# Minibinder substitutions against an Oenococcus universal stress family protein

Target sequence: MENAYNTILIATDGSKEATDAFKKAVTMTLLHGEDTKLVITHVIDTPSLQSMGTFDDTFLEKLTKEATEDLEKLKKEAVAAGVKDVQIHVEYGSPRQLIAYQIPKKYNADLLILGATGLNQFEKLLIGSVTSFVVRNAKIDVLITK

Starting binder: ERRPIPAEELPPNVRSASYEIDGPPTILRVEVRFRDDDEPHPIYLVRREGIDEASVRLVLEVNANR

Folding the sequences together gives this model.
């Protein structure tokens, strides 16, 4: 079965929901064959960190190192599962803006996959602020999973 | 309106599945119930273009692979 998706972006925040969503992103990528690219993305929410108090560049470097190590582990898992073209992306900024617009544009993504962070029941779909924003605003297809 | 996916189209580990299309924007919801779990497991696809039968099968397959 051939489908339209050529570049799949998975946005992860390190939660259990994001881990489960990552597994589905790997499955989706493998279903599209060898040519489909997977981009594993994490946004470090610097506006929120700044609003919580003062922190120095050493703290940001630590967060960046930890995020990069975490995404490299996920990349290794995707490769072990058979994904041929996978890369990671770590960026500072506003998660909703970057995930809805800038990062998908940078990679020419045609599918964005999100875990339903904070979502607990099917009747309360879209209550997560990033998920809600992305569903309403993204220019590409969006898959939402638990 | 919720529609069942015929039993002969289900992956072996799936007891039952259904889908629903709503909008705008067009949202496909595919829900499965596995043979070893009574809880529903939904996945949602927001499509910029319309939903077709291939989309339903793709999301069913992704949902069924744990």
């Amino acid at each position: 079965m051939e489908n339209a998706y050529n570049t799949i972006l998975i946005a992860t925040d390190g939660s259990k929901e994001a881990t489960d969503a990552f597994k589905k992103a790997v499955t989706m990528t493998l279903l599209h064959g060898e040519d489909t690219k997977l981009v594993i993305t994490h946004v470090i929410d610097t506006p929120s960190l700044q609003s919580m108090g003062t922190f120095d560049d050493t703290f940001l470097e630590k967060l960046t190192k930890e995020a990069t190590e975490d995404l490299e582990k996920l990349k290794k898992e995707a490769v072990a599962a058979g994904v041929k073209d996978v890369q990671i992306h770590v960026e500072y900024g506003s998660p909703r803006q970057l995930i809805a617009y800038q990062i998908p544009k940078k990679y020419n993504a045609d599918l964005l996959i999100l875990g339903a962070t904070g979502l607990n029941q099917f009747e309360k779909l879209l209550i997560g602020s990033v998920t809600s924003f992305v569903v309403r605003n993204a220019k590409i297809d969006v898959l939402i999973t638990k | 309106e919720r529609r069942p996916i015929p039993a002969e189209e289900l992956p072996p580990n799936v007891r039952s599945a259904s889908y629903e299309i709503d909008g705008p924007p067009t949202i496909l919801r595919v829900e499965v119930r596995f043979r070893d779990d009574d809880e529903p497991h939904p996945i949602y696809l927001v499509r910029r273009e319309g939903i077709d039968e291939a989309s339903v099968r793709l999301v069913l397959e992704v949902n069924a692979n744990r």

The structures and binding effects described here, however plausible, were computed rather than measured.

## Arginine 47 to alanine, glutamate 61 to arginine

This variant was predicted to bind better than the starting binder and became the parent, the design on which further substitutions were made. Binder loop residue 47 gave up its salt bridge to target Asp141, so that pairing appeared dispensable. On the binder's helix, Arg61 lay against target Leu31 as the glutamate had, and nearby binder Asn65 gained a hydrogen bond to target Thr27. Neither substitution could be credited alone.

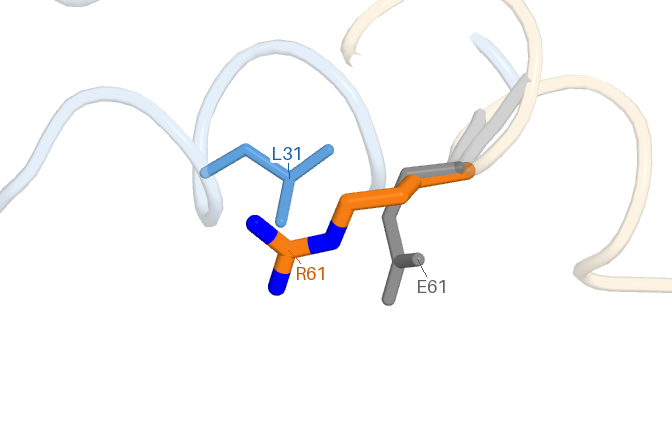
Glutamate 61 to arginine, with the old side chain gray, the new one orange and target Leu31 blue. Throughout, dashed lines are the polar contacts of just the one model drawn; the description keeps to bonds found in a majority of the models.

## Serine 55 to phenylalanine, arginine 57 to serine

These substitutions were expected to hurt badly. Neither helix position had held a steady target contact, yet the variant could not be placed reliably on the target. A bulky ring at 55 may have lacked room, but the parent's contacts did not explain the result.

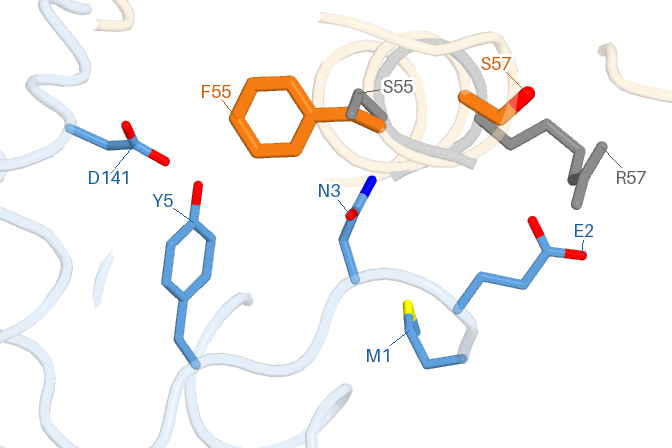
Serine 55 to phenylalanine and arginine 57 to serine, with target Tyr5 and Asp141.

## Leucine 45 to phenylalanine, asparagine 65 to aspartate

The variant was predicted to bind worse. On the binder's third strand, Phe45 kept the contact with target Leu143 and also reached Asp141, while binder Asp65 preserved the hydrogen bond to target Thr27. Elsewhere, binder Tyr44 gained packing against target Ile144, but binder Leu58 lost target Leu31. The larger ring may have disturbed how the helix sat.

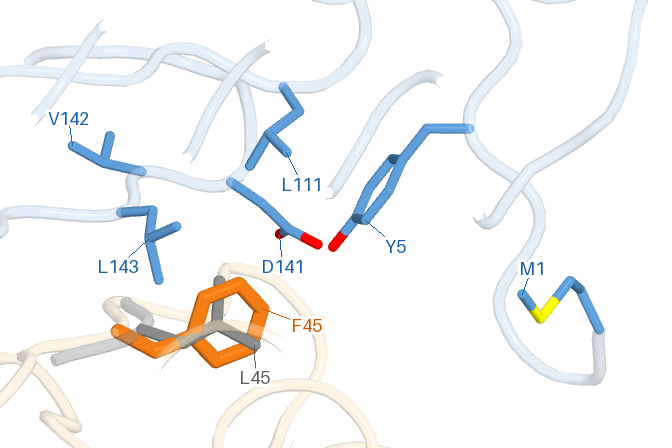
Leucine 45 to phenylalanine, with target Asp141 and Leu143.

## Alanine 47 to valine, arginine 48 to alanine, alanine 54 to leucine

Together these were expected to reduce affinity sharply, and no dependable complex emerged. In the parent, loop residue Arg48 hydrogen-bonded to the target backbone at Val135, Ala138 and Ile140 and rested against Lys139 and Ile140. Alanine could supply neither those side-chain bonds nor that reach, a likely cost. Binder positions 47 and 54 had only grazed the target.

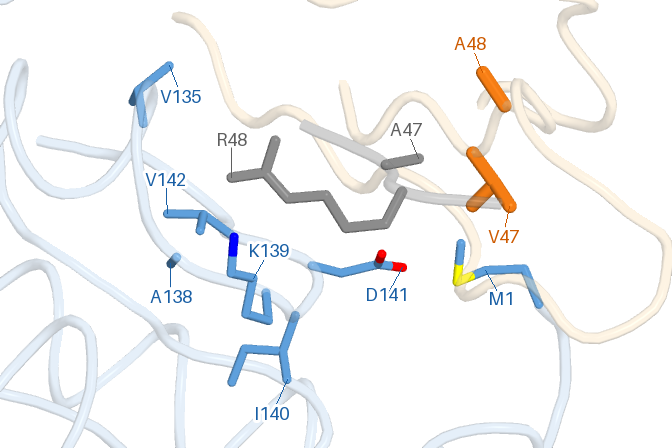
Arginine 48 to alanine and alanine 47 to valine, with target Ala138 through Asp141.

## Isoleucine 43 to phenylalanine, arginine 57 to glutamine, valine 62 to threonine

Much worse binding was predicted for this variant. Binder strand residue Ile43 had nestled against target Lys24, Leu143 and Thr145, whereas phenylalanine made only glancing contacts, suggesting a poor fit. Binder Thr62 still met target Lys24 and Met28 but brought a hydroxyl to a largely nonpolar contact, and Gln57 stayed off the interface. New contacts from binder Val59 to target Leu143 and binder Asn63 to target Thr145 evidently did not compensate.

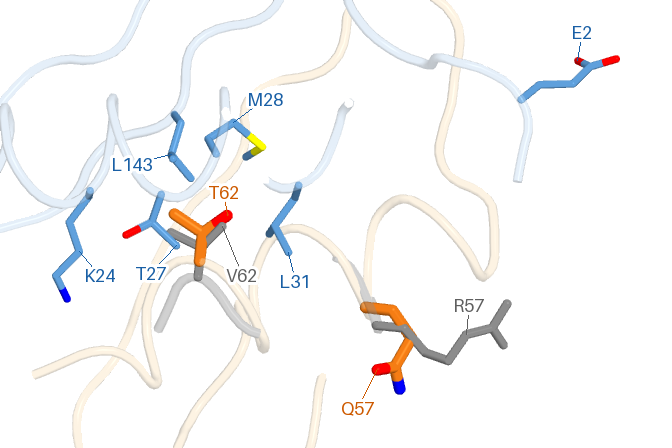
Valine 62 to threonine and arginine 57 to glutamine, with target Lys24 and Met28.

## Isoleucine 27 to arginine, arginine 48 to phenylalanine, asparagine 63 to lysine

This combination was expected to hurt greatly and left the binder's placement uncertain. Binder Ile27 and Asn63 had merely brushed target Leu125 and Lys24, respectively. The likeliest cause lay at binder position 48, where phenylalanine offered bulk but no side-chain donors for the target's backbone carbonyls.

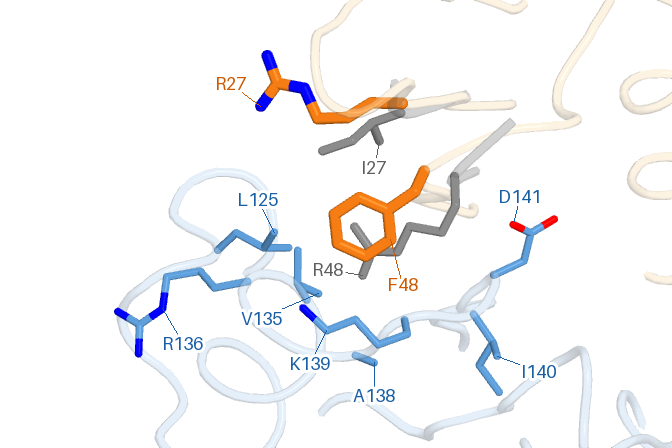
Arginine 48 to phenylalanine and isoleucine 27 to arginine, with target Leu125, Ala138 and Ile140.

## Proline 42 to arginine, tyrosine 44 to arginine, leucine 58 to isoleucine

The variant was predicted to bind far worse, and in a different orientation. Binder Tyr44 had touched target Leu119 and Phe122, hydrogen-bonded to Glu123 and paired backbones with Ile144. Arg44 instead sat near the like charge of target Lys124. Binder residue 42 left target Leu119, and residue 58 traded its packing around target Met28 for a backbone bond to Lys146. Two added positive charges probably suited this mostly nonpolar surface poorly.

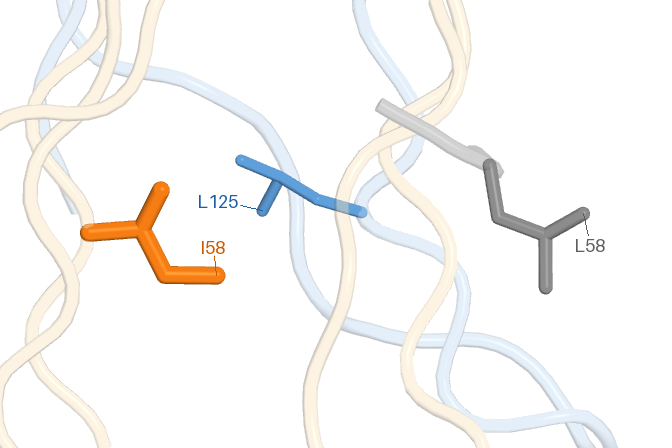
Leucine 58 to isoleucine, with target Leu125.

## Tyrosine 44 to histidine, glutamate 49 to lysine

A large reduction in affinity was expected, with no trustworthy bound arrangement. Histidine, smaller and more polar than tyrosine, may have covered target Leu119 and Phe122 less well. Binder loop residue Glu49 had only skimmed target Asp141, but the effect of reversing its charge could not be separated out.

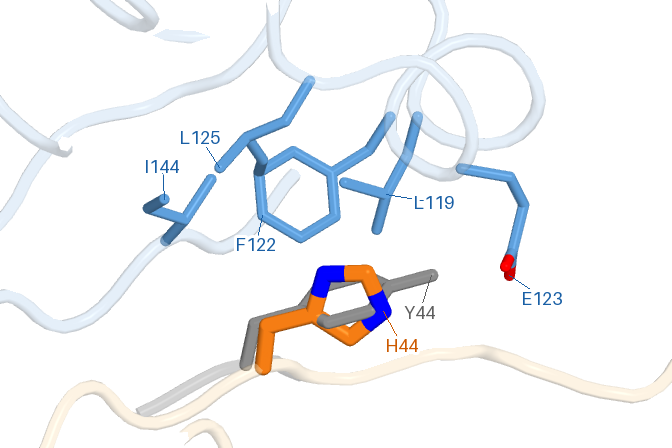
Tyrosine 44 to histidine, with target Leu119, Phe122 and Glu123.

## Leucine 45 to isoleucine, arginine 61 to lysine

This variant was predicted to bind much worse and found no convincing position on the target. Binder Leu45 had leaned on target Leu143, and binder Arg61 on target Leu31. Both substitutions preserved chemical character, so side-chain shape may have mattered, though these contacts did not account for so large an effect.

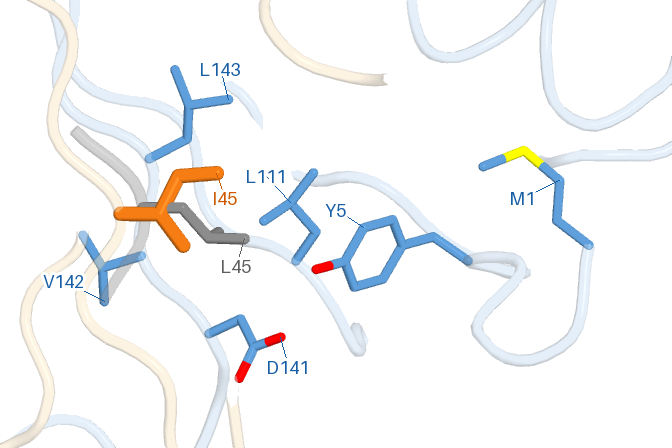
Leucine 45 to isoleucine, with target Leu111 and Leu143.

## Arginine 61 to tryptophan, valine 62 to proline

The pair was expected to hurt severely, and the complex could not be modelled with confidence. Binder Val62 had sat against target Lys24 and Met28. Proline lacks the amide hydrogen needed for helical bonding and may have distorted this end of the helix, while tryptophan may have crowded target Leu31.

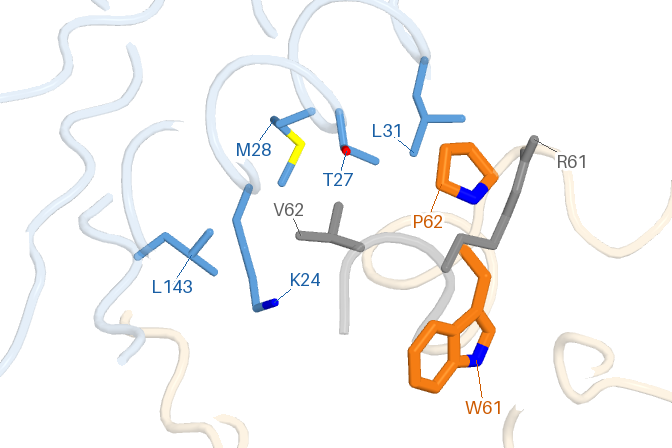
Valine 62 to proline and arginine 61 to tryptophan, with target Lys24, Met28 and Leu31.

## Arginine 48 to asparagine, leucine 58 to isoleucine

These substitutions were expected to reduce affinity. Binder Asn48 still hydrogen-bonded to the target backbone, now at Lys139 and Ile140, but lost arginine's packing against those residues. Binder Ile58 retained target Met28 and His32 while losing Tyr5 and Leu31. Thinner packing at either site could have explained the decline.

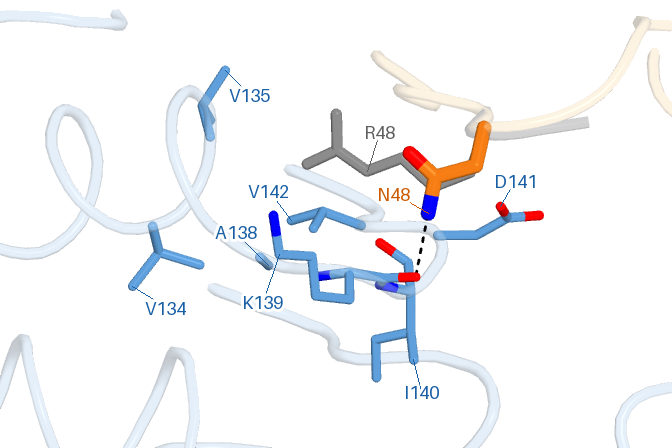
Arginine 48 to asparagine, with target Lys139, Ile140 and Asp141.

## Tyrosine 44 to phenylalanine, leucine 58 to phenylalanine, arginine 61 to leucine

Predicted binding was about unchanged, and the parent was kept. Binder Phe44 held on to target Leu119 and the backbone bond with Ile144 but lost Phe122 and Glu123, suggesting that the tyrosine hydroxyl was not essential. Binder Phe58 touched target Met28 and His32, and binder Leu61 covered target Leu31. Binder Arg48 rearranged its hydrogen bonds, while new packing of binder Val59 against target Leu143 perhaps offset the losses.

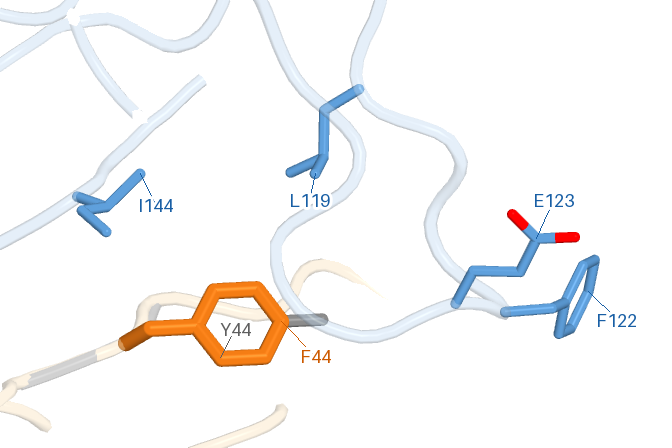
Tyrosine 44 to phenylalanine, with target Leu119, Phe122, Glu123 and Ile144.

## Proline 42 to methionine, valine 46 to tryptophan, asparagine 65 to aspartate

The variant was predicted to bind far worse, without a reliable placement. Binder Val46 had tucked against target Val135 while its backbone paired with Val142. Tryptophan was plausibly too large to let the strands meet. Binder Asp65 had preserved its local contacts in an earlier, also unfavorable variant, but neither it nor Met42 could be ruled out.

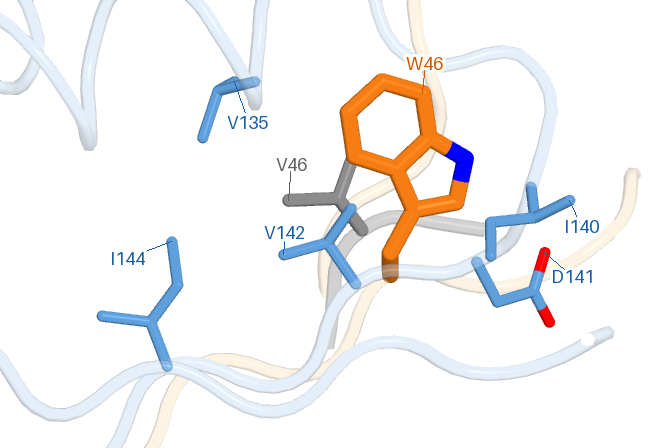
Valine 46 to tryptophan, with target Val135 and Val142.

## Proline 42 to tyrosine, isoleucine 43 to tyrosine, arginine 48 to methionine

Affinity was expected to fall steeply, and the binding mode was unresolved. Methionine kept some of arginine's length but could not donate its hydrogen bonds to the target loop. A ring at binder position 43 may again have fitted poorly, and the effect of Tyr42 near target Leu119 remained unknown.

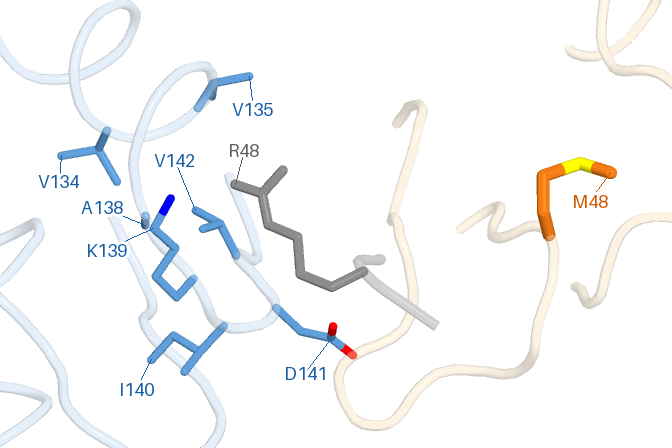
Arginine 48 to methionine, with target Ala138, Lys139 and Ile140.

## Glutamate 20 to serine, aspartate 52 to threonine, serine 55 to glutamine

These substitutions were expected to enhance affinity, and the variant became the parent. Where binder Ser55 had made no lasting contact, the longer glutamine hydrogen-bonded to target Tyr5 and Asp141. Binder Val59 also settled against target Leu143. Binder Ser20 and Thr52 had no steady target partners, making Gln55 the likeliest contributor, although it was not tested alone.

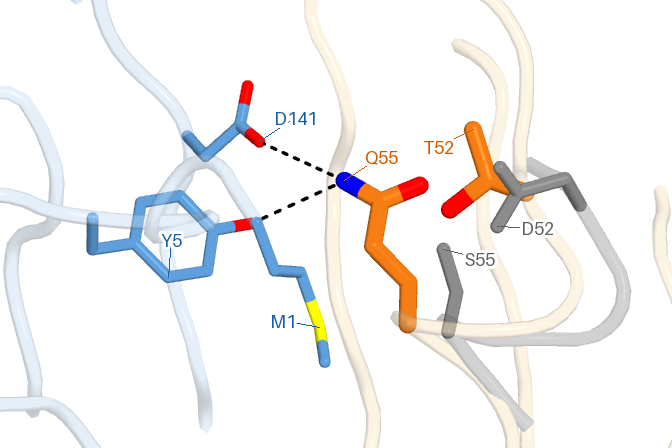
Serine 55 to glutamine and aspartate 52 to threonine, with target Met1, Tyr5 and Asp141.

## Threonine 26 to alanine, arginine 35 to alanine

This variant was predicted to bind about as well as the parent and was not carried forward. Neither binder loop position engaged the target steadily before or after, consistent with the neutral result.

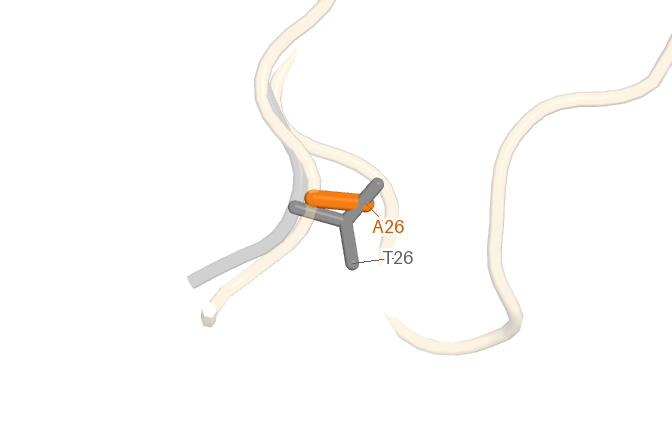
Threonine 26 to alanine, with no target residue close enough to draw.

## The resulting design and the target's preferences

The best design, predicted to bind better than the start, combined glutamate 20 to serine, arginine 47 to alanine, aspartate 52 to threonine, serine 55 to glutamine and glutamate 61 to arginine.

Final binder: ERRPIPAEELPPNVRSASYSIDGPPTILRVEVRFRDDDEPHPIYLVAREGITEAQVRLVLRVNANR

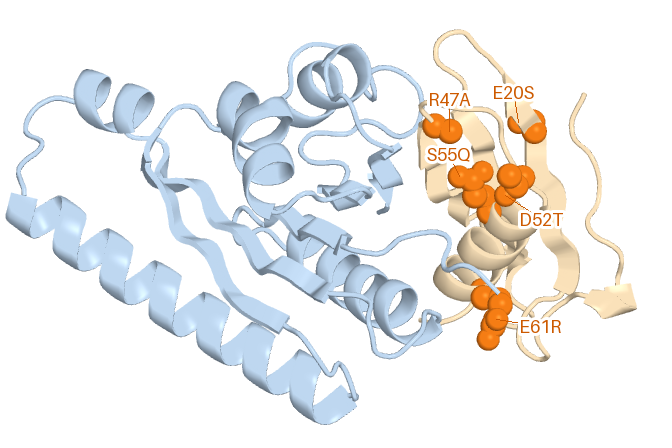
The final complex, with the target pale blue, the binder pale orange and side chains that differ from the start as orange spheres.

The predictions favored a binder strand paired with the target backbone at Val142 and Ile144, carrying aliphatic Ile43, Leu45 and Val46 and either tyrosine or phenylalanine at 44. They also favored binder Arg48, which combined packing with hydrogen bonding at the target loop around Ala138. On the binder's helix, they favored a long, neutral polar side chain at 55 for target Tyr5 and Asp141, nonpolar residues at 58 and 62 around target Met28, and arginine or leucine at 61 against target Leu31.

The predictions disfavored variants with rings at binder positions 43, 45, 46 or 55, arginines at 42 and 44, proline at 62, or any tested replacement of Arg48. Because substitutions always came in groups, these preferences for individual positions remained inferences.